# Side-chain swaps in a nanobody against a GIY-YIG protein

The target was a bacterial GIY-YIG domain-containing protein.

Target sequence: MNSYFVYIVRCSDEAYYTGITNDIDRRISEHNFGIDSKCFTFKRRPVELVYSEYFSNVKDAISMEKRIKGWTRKKKEALIKGDFEELVRLSKKGSHTSTGSV

Starting nanobody, numbered sequentially along the chain: EVQLVESGGGLVQAGGSLRLSCAASGFTISDKYSYWYRQAPGKEREWVAAINKEGRTLYADSVKGRFTISRDNSKNTVYLQMNSLKPEDTAVYYCNVSPDPYNDVRGQYWGQGTQVTVSS

Predicted structure:
Amino acid sequence: MNSYFVYIVRCSDEAYYTGITNDIDRRISEHNFGIDSKCFTFKRRPVELVYSEYFSNVKDAISMEKRIKGWTRKKKEALIKGDFEELVRLSKKGSHTSTGSV
Amino acid sequence: EVQLVESGGGLVQAGGSLRLSCAASGFTISDKYSYWYRQAPGKEREWVAAINKEGRTLYADSVKGRFTISRDNSKNTVYLQMNSLKPEDTAVYYCNVSPDPYNDVRGQYWGQGTQVTVSS
């Protein structure tokens, strides 16, 4: 049985990077070691894990990772803080309908 | 058919050495990330070593300086050279290959595992 995680790291320049992995600790180690010089995080090390979410289904994890990548910085920060009331508010204010349901 | 087959495990005395092999068939490992993991009885599976497509390597602290991951692209095989073995290294060792370093949940492959037992 495989575990899947969607995560956010904060980079040294305060940029956020959203990723997906089956092993958070290994992936953070890879980012900070700089195993891939073409990775967004390579020149922005060290990185710090600031959010992670477990999934048992890989398709759900992929879908969530794509959603979070498309979020504004304010929405990512609300997610990181665990401020779900703010996250709901920001989702209703965006380019979506003013009467959208959740 | 896609397969990863580990071999080279066995019983060895503390201080000894073993070399594990992971032969891939049905796909090419040269453009992918390859990993070794291990799982001791009653413990969660833990990462041991990584090698990227350019041959750069990274190790867990517990094995650094004792283990070496390598790859022979002409044989489509990943190796783990384990030196100065300790009883704490006793585990089933698994090979894992991941096609995308940015998204390591799609299309990854696992071997069946090979047992390594280190006696004191």
């Amino acid at each position: 049985m495989n575990s899947y995680f969607v995560y956010i790291v904060r980079c040294s320049d305060e940029a956020y990077y959203t990723g997906i992995t089956n092993d958070i600790d290994r992936r953070i180690s890879e980012h900070n070691f700089g195993i891939d010089s073409k990775c967004f995080t390579f020149k922005r090390r060290p990185v710090e894990l600031v959010y992670s979410e477990y999934f048992s289904n890989v398709k759900d994890a992929i879908s969530m990772e794509k959603r979070i990548k498309g979020w504004t910085r304010k929405k990512k920060e609300a997610l990181i803080k665990g401020d779900f009331e703010e996250l709901v508010r920001l989702s209703k204010k965006g380019s979506h309908t003013s009467t959208g349901s959740v | 058919e896609v397969q990863l087959v580990e071999s080279g495990g066995g019983l060895v005395q503390a201080g000894g050495s073993l070399r594990l092999s992971c032969a891939a068939s049905g796909f090419t490992i040269s453009d992918k990330y390859s990993y070794w993991y291990r799982q001791a009885p009653g413990k969660e599976r833990e990462w041991v070593a990584a090698i990227n497509k350019e041959g750069r390597t990274l190790y867990a602290d517990s094995v650094k300086g004792r283990f070496t991951i390598s790859r022979d692209n002409s044989k489509n095989t990943v190796y783990l050279q384990m030196n100065s073995l300790k009883p704490e290294d006793t585990a089933v060792y698994y090979c894992n290959v991941s096609p995308d370093p940015y998204n390591d949940v799609r299309g990854q492959y696992w071997g069946q595992g090979t047992q390594v037992t280190v006696s004191s």

Every structure and binding outcome here was computed, and none was measured.

## 1. L58A

Under L58A, predicted affinity for the target went down. In the starting nanobody, L58 in CDR2 lay against target S29, E30 and F33. The alanine mutant could not be placed reliably on the target, so there were no new contacts to explain the loss. The starting design remained the running best.

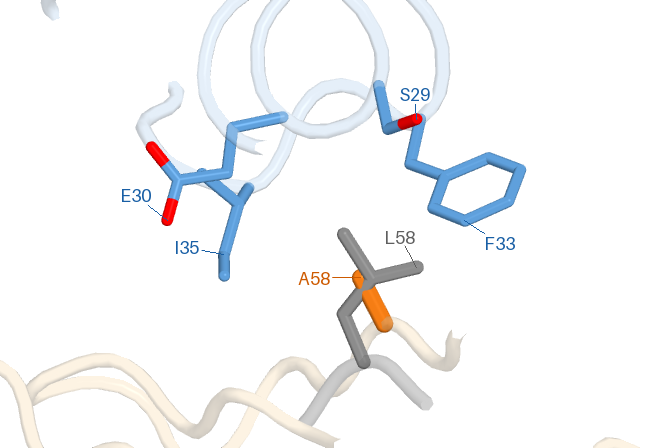
L58A, with the old side chain in gray, the new one in orange, and target S29, E30, F33 and I35 in blue. In every panel, a dashed line is a polar contact in that particular model; the discussion ignores those that don't recur across predictions.

## 2. V105W

The predicted affinity conferred by V105W roughly equalled that of the running best. V105 in CDR3 sat against target Y4, I20, T21, N22 and V58, whereas tryptophan covered target I20, V58 and I62. Elsewhere, binder P101 and Y102 gained packing while binder Y35 and Y102 lost hydrogen bonds. These changes may have cancelled, and the swap was not kept.

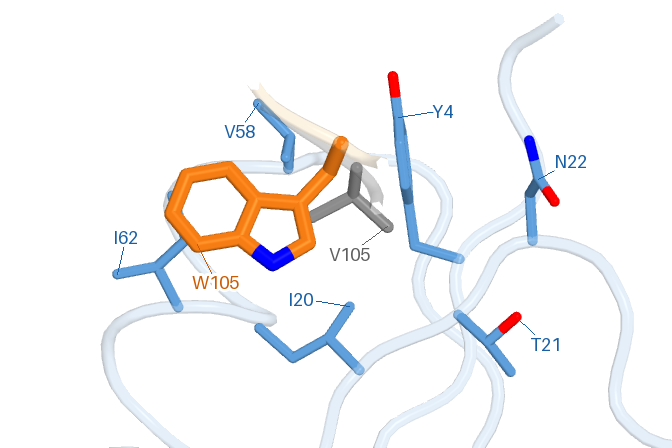
V105W beside target Y4, I20, T21, N22, V58 and I62.

## 3. N103M

If tested, N103M was expected to come out about level with the running best. N103 in CDR3 had rested on target I20, but methionine found no stable partner, and the backbone of binder P101 lost its hydrogen bond to target R27. Neither contact seemed essential, and asparagine stayed.

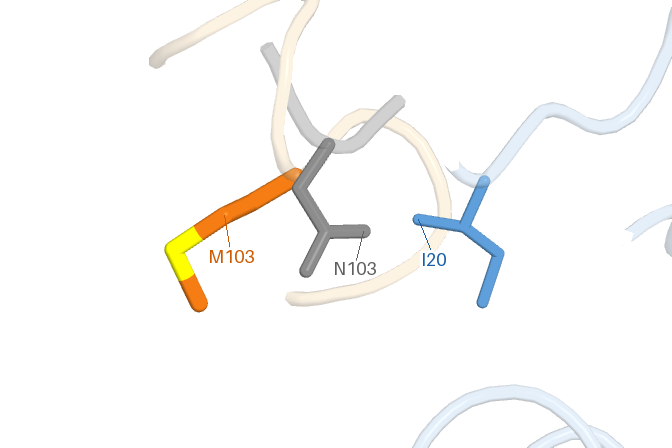
N103M beside target I20.

## 4. L58V+V105M

Given L58V+V105M, binding was expected to diminish. Binder L58 had covered target S29, E30 and F33, and binder V105 the patch around target I20. The mutant had no trustworthy binding geometry, and neither swap was tried alone, so I could not divide the blame. Both were dropped.

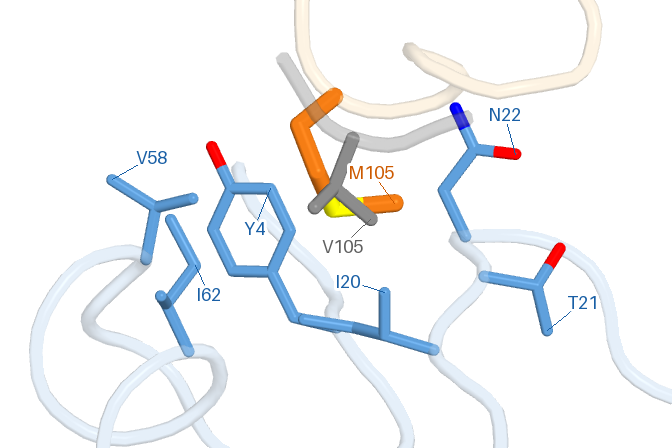
V105M beside target Y4, I20, T21, N22, V58 and I62.

## 5. Y102I

For Y102I, computed binding to the target showed near parity with the running best. Y102 in CDR3 had hydrogen-bonded to target D36 and the backbone of K38 and C39. Isoleucine, which has no hydroxyl, only grazed target Y17, I20 and R27, while binder P101 gained packing against target R27. The tyrosine's bonds apparently added little net benefit, but the swap was not adopted.

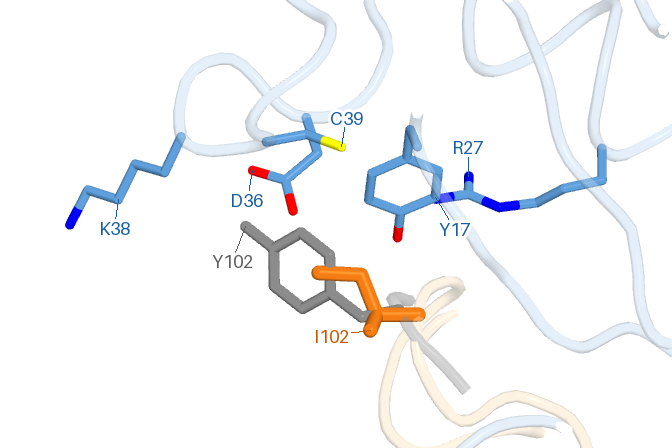
Y102I beside target Y17, R27, D36, K38 and C39.

## 6. Y33H

Under Y33H, modelled affinity held roughly steady. Y33 in CDR1 leaned on target I35, and histidine just brushed the same residue. A smaller ring seemed adequate here, although it offered no advantage, and tyrosine was retained.

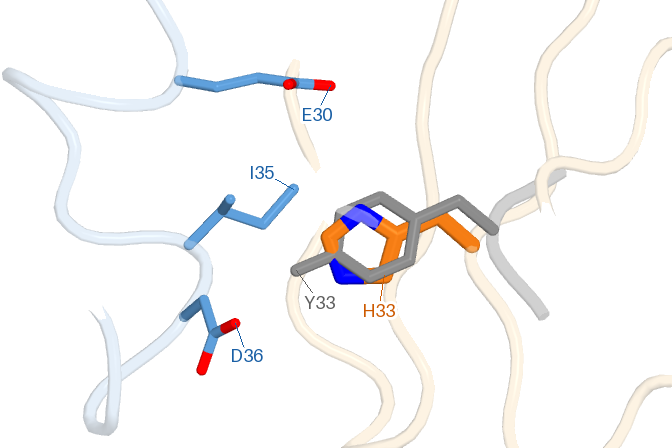
Y33H beside target E30, I35 and D36.

## 7. L58Y

The predicted affinity conferred by L58Y trailed that of the running best. No dependable arrangement of the complex emerged. A rigid aromatic ring may have been too bulky for the place leucine occupied against target S29, E30 and F33, though no contacts could confirm that. The starting design still stood.

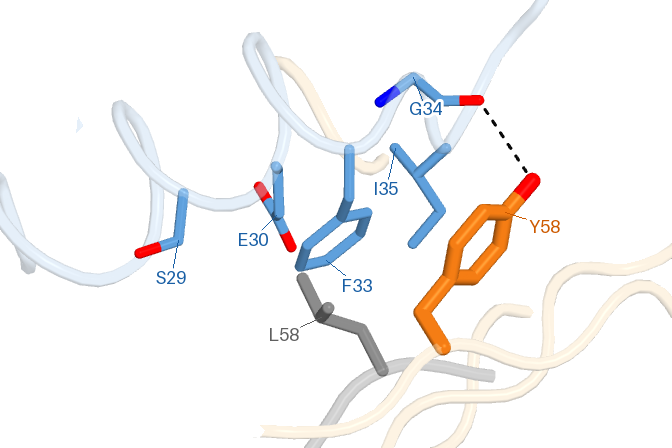
L58Y beside target S29, E30, F33, G34 and I35.

## 8. N52S+L58A

Put to a test, N52S+L58A was expected to finish ahead of the running best. Serine in CDR2 preserved the asparagine's packing and hydrogen bond to the backbone of target I35. Alanine kept target E30 and F33, while the binder's framework W47 took over target S29. Binder E54 gained a hydrogen bond to target S37 but approached the like-charged target D36, and binder Y35 and R56 lost some contacts.

Since L58A alone had been unfavorable, serine evidently changed how alanine was tolerated. Perhaps the two smaller side chains together let CDR2 settle differently. This mutant became the running best.

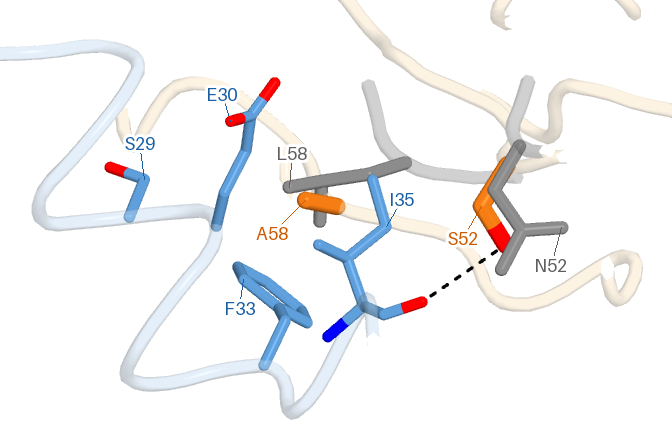
N52S+L58A beside target S29, E30, F33 and I35.

## 9. K53Y

Given K53Y, the prediction was for improved binding. K53 in CDR2 had made no lasting contact, whereas tyrosine hydrogen-bonded to target D36. Its stiffer side chain may have presented a donor to the carboxylate more reliably than the flexible lysine could. The swap was carried forward with N52S+L58A.

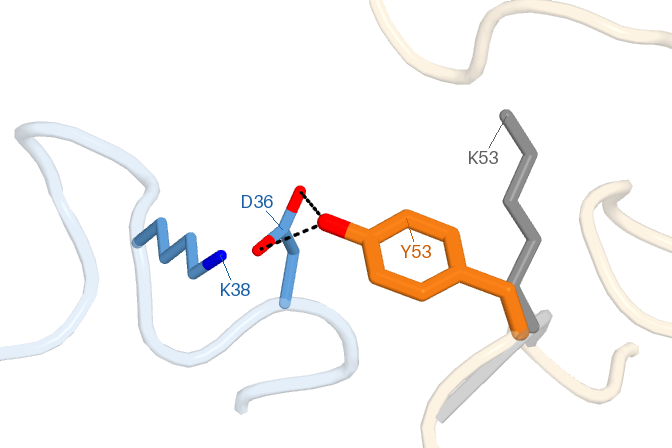
K53Y beside target D36 and K38.

## 10. A58L

For the reversion A58L, computed binding showed a loss relative to the running best. Leucine regained target S29, but binder W47 lost its contact there. Binder S52 also lost its hydrogen bond to the backbone of target I35, and binder R56 came off target F42. With serine at binder position 52, the larger residue probably held its neighbors away from the surface. Alanine stayed.

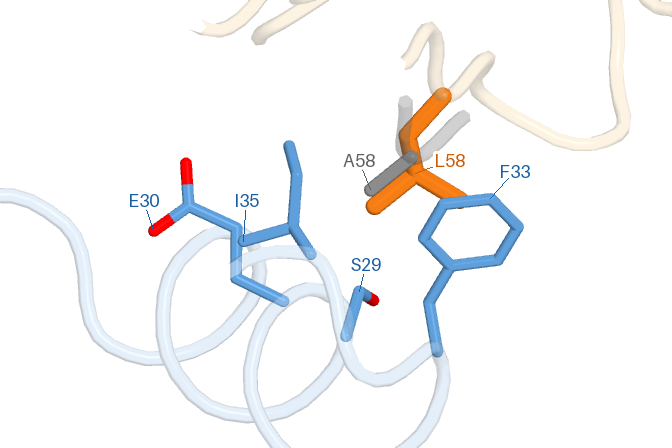
A58L beside target S29, E30, F33 and I35.

## 11. D104E

Under D104E, predicted affinity was essentially unchanged. Like the aspartate in CDR3, glutamate formed salt bridges with target R26 and R27 and hydrogen bonds to target T21 and the N22 backbone. It added packing against target N22 but came near the negative charge of target E30. The shared carboxylate seemed to matter more than chain length, and aspartate was kept.

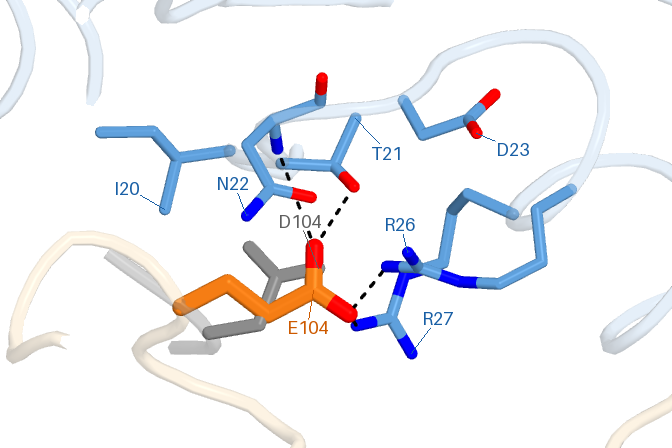
D104E beside target I20, T21, N22, D23, R26 and R27.

## 12. E54L+A58W

The modelled affinity conferred by E54L+A58W fell far short of the running best's. The mutant had no convincing placement on the target. Leucine could not reproduce the side-chain hydrogen bonding of binder E54 to target S37, and tryptophan may have crowded target E30 and F33, where alanine had fitted. Either swap could have been responsible, and both were discarded.

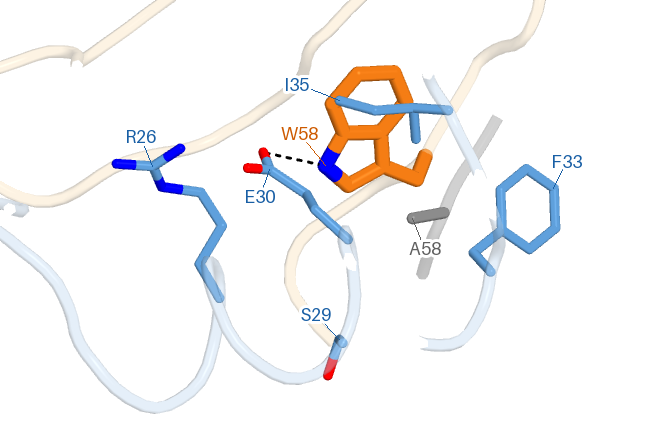
A58W beside target R26, S29, E30, F33 and I35.

## 13. Y102F

If tested, Y102F was predicted to finish about even with the running best. In this background, binder Y102 only skimmed target R27 and D36. Phenylalanine settled against both and against target C39, while binder Y33 gained a hydrogen bond to target D36. The added contacts brought no clear benefit, again suggesting a tolerant position, and tyrosine remained.

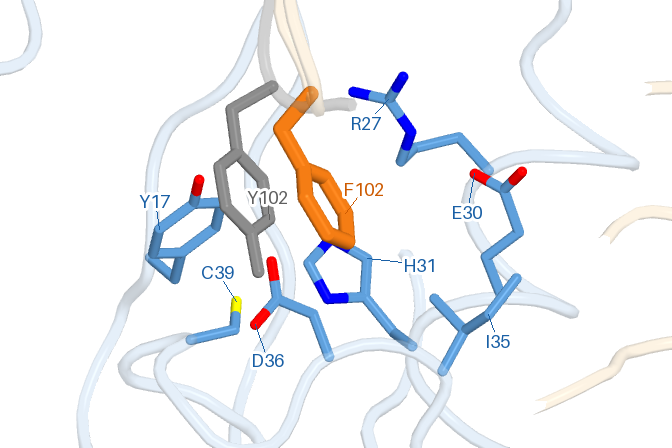
Y102F among target residues including R27, D36 and C39.

## 14. Y33S

Given Y33S, binding was expected to be greatly diminished. Serine lost the tyrosine's hold on target I35 and found nothing in its place. Binder A58 also came off target E30, and binder Y59 off target F33. Because histidine had been tolerated, albeit in an earlier background, I inferred that a ring's bulk here helped seat the neighboring CDR2. The swap was rejected.

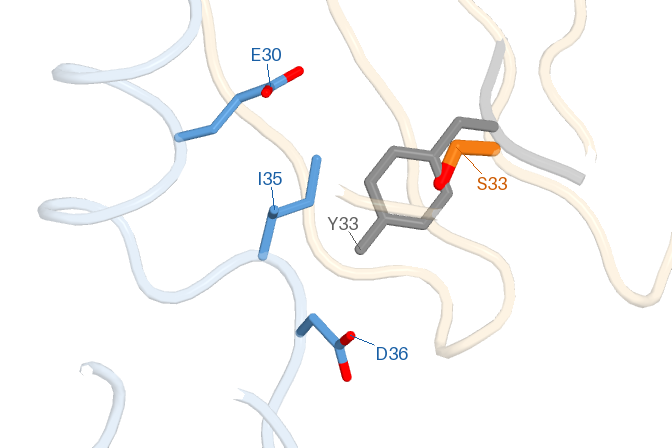
Y33S beside target E30, I35 and D36.

## 15. V105W

When V105W was examined on top of N52S+K53Y+L58A, computed binding showed a gain over the running best. Tryptophan gave up the valine's contact with target T21 but kept target Y4, I20, V58 and I62, and binder D104 gained packing against target N22.

The broad indole plausibly covered this hydrophobic patch more fully. In mutant 2 the same swap had lost target Y4 and been neutral, so its value appeared to depend on the remodelled CDR2. This time it was carried forward.

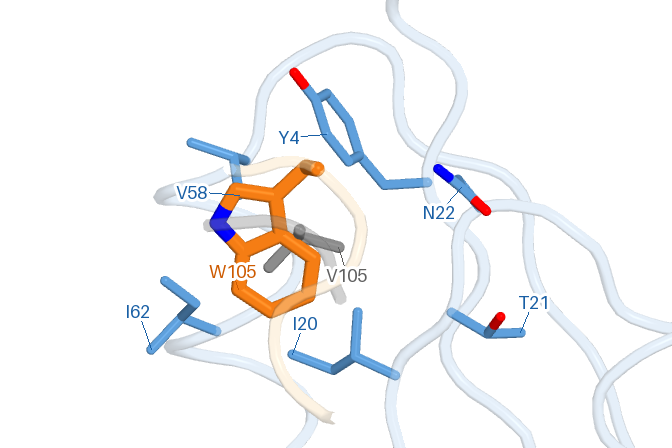
V105W beside target Y4, I20, T21, N22, V58 and I62.

## 16. Y59H

Under Y59H, predicted affinity dropped sharply. Y59 in CDR2 had lain against target F33, which histidine hardly reached. Binder A58 lost target E30 and the backbone of binder D104 lost a hydrogen bond to target N22, although binder Y102 picked up target C39. The smaller, more polar ring was probably a poorer partner for phenylalanine, and tyrosine stayed.

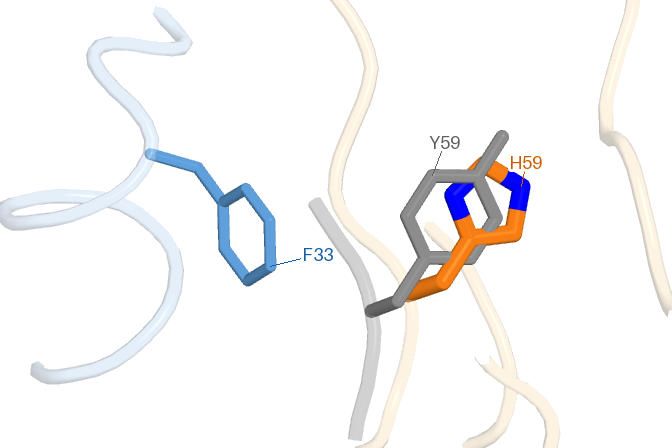
Y59H beside target F33.

## The overall best and what the target wanted

The best design was mutant 15, carrying N52S+K53Y+L58A+V105W. Its predicted binding was far better than that of the starting nanobody, with moderate confidence in the modelled interface.

Final sequence: EVQLVESGGGLVQAGGSLRLSCAASGFTISDKYSYWYRQAPGKEREWVAAISYEGRTAYADSVKGRFTISRDNSKNTVYLQMNSLKPEDTAVYYCNVSPDPYNDWRGQYWGQGTQVTVSS

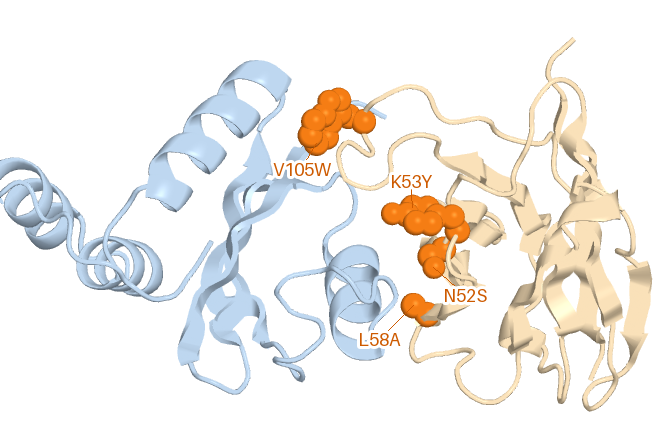
The final complex, with the target in pale blue, the binder in pale orange, and the side chains changed from the start as orange spheres.

In CDR3, the predictions favored an acid at binder position 104, facing target R26 and R27 and hydrogen-bonding to target T21 and N22. Aspartate and glutamate both served, though nothing uncharged was tried. Next to it, binder W105 suited the hydrophobic patch of target Y4, I20, V58 and I62, but outperformed valine only after CDR2 had changed. Binder positions 102 and 103 tolerated the swaps tried.

Around target F33 and I35, the predictions favored a mixture of rings and small residues: binder Y33 against target I35, binder Y59 against target F33, and binder S52 and A58 as a pair. Tyrosine was preferred to lysine at binder position 53, although its bond to target D36 was not among the final design's contacts. Binder E54 hydrogen-bonded to target S37, and binder Y35, Y37 and W47 met the target helix bearing R26, S29 and E30, but none of these was varied alone.

The predictions argued against serine at binder position 33, histidine at 59, aromatic bulk at 58, and alanine at 58 while asparagine remained at 52. They also favored judging each swap in its own background, since the same side chain could fare differently once other positions had changed.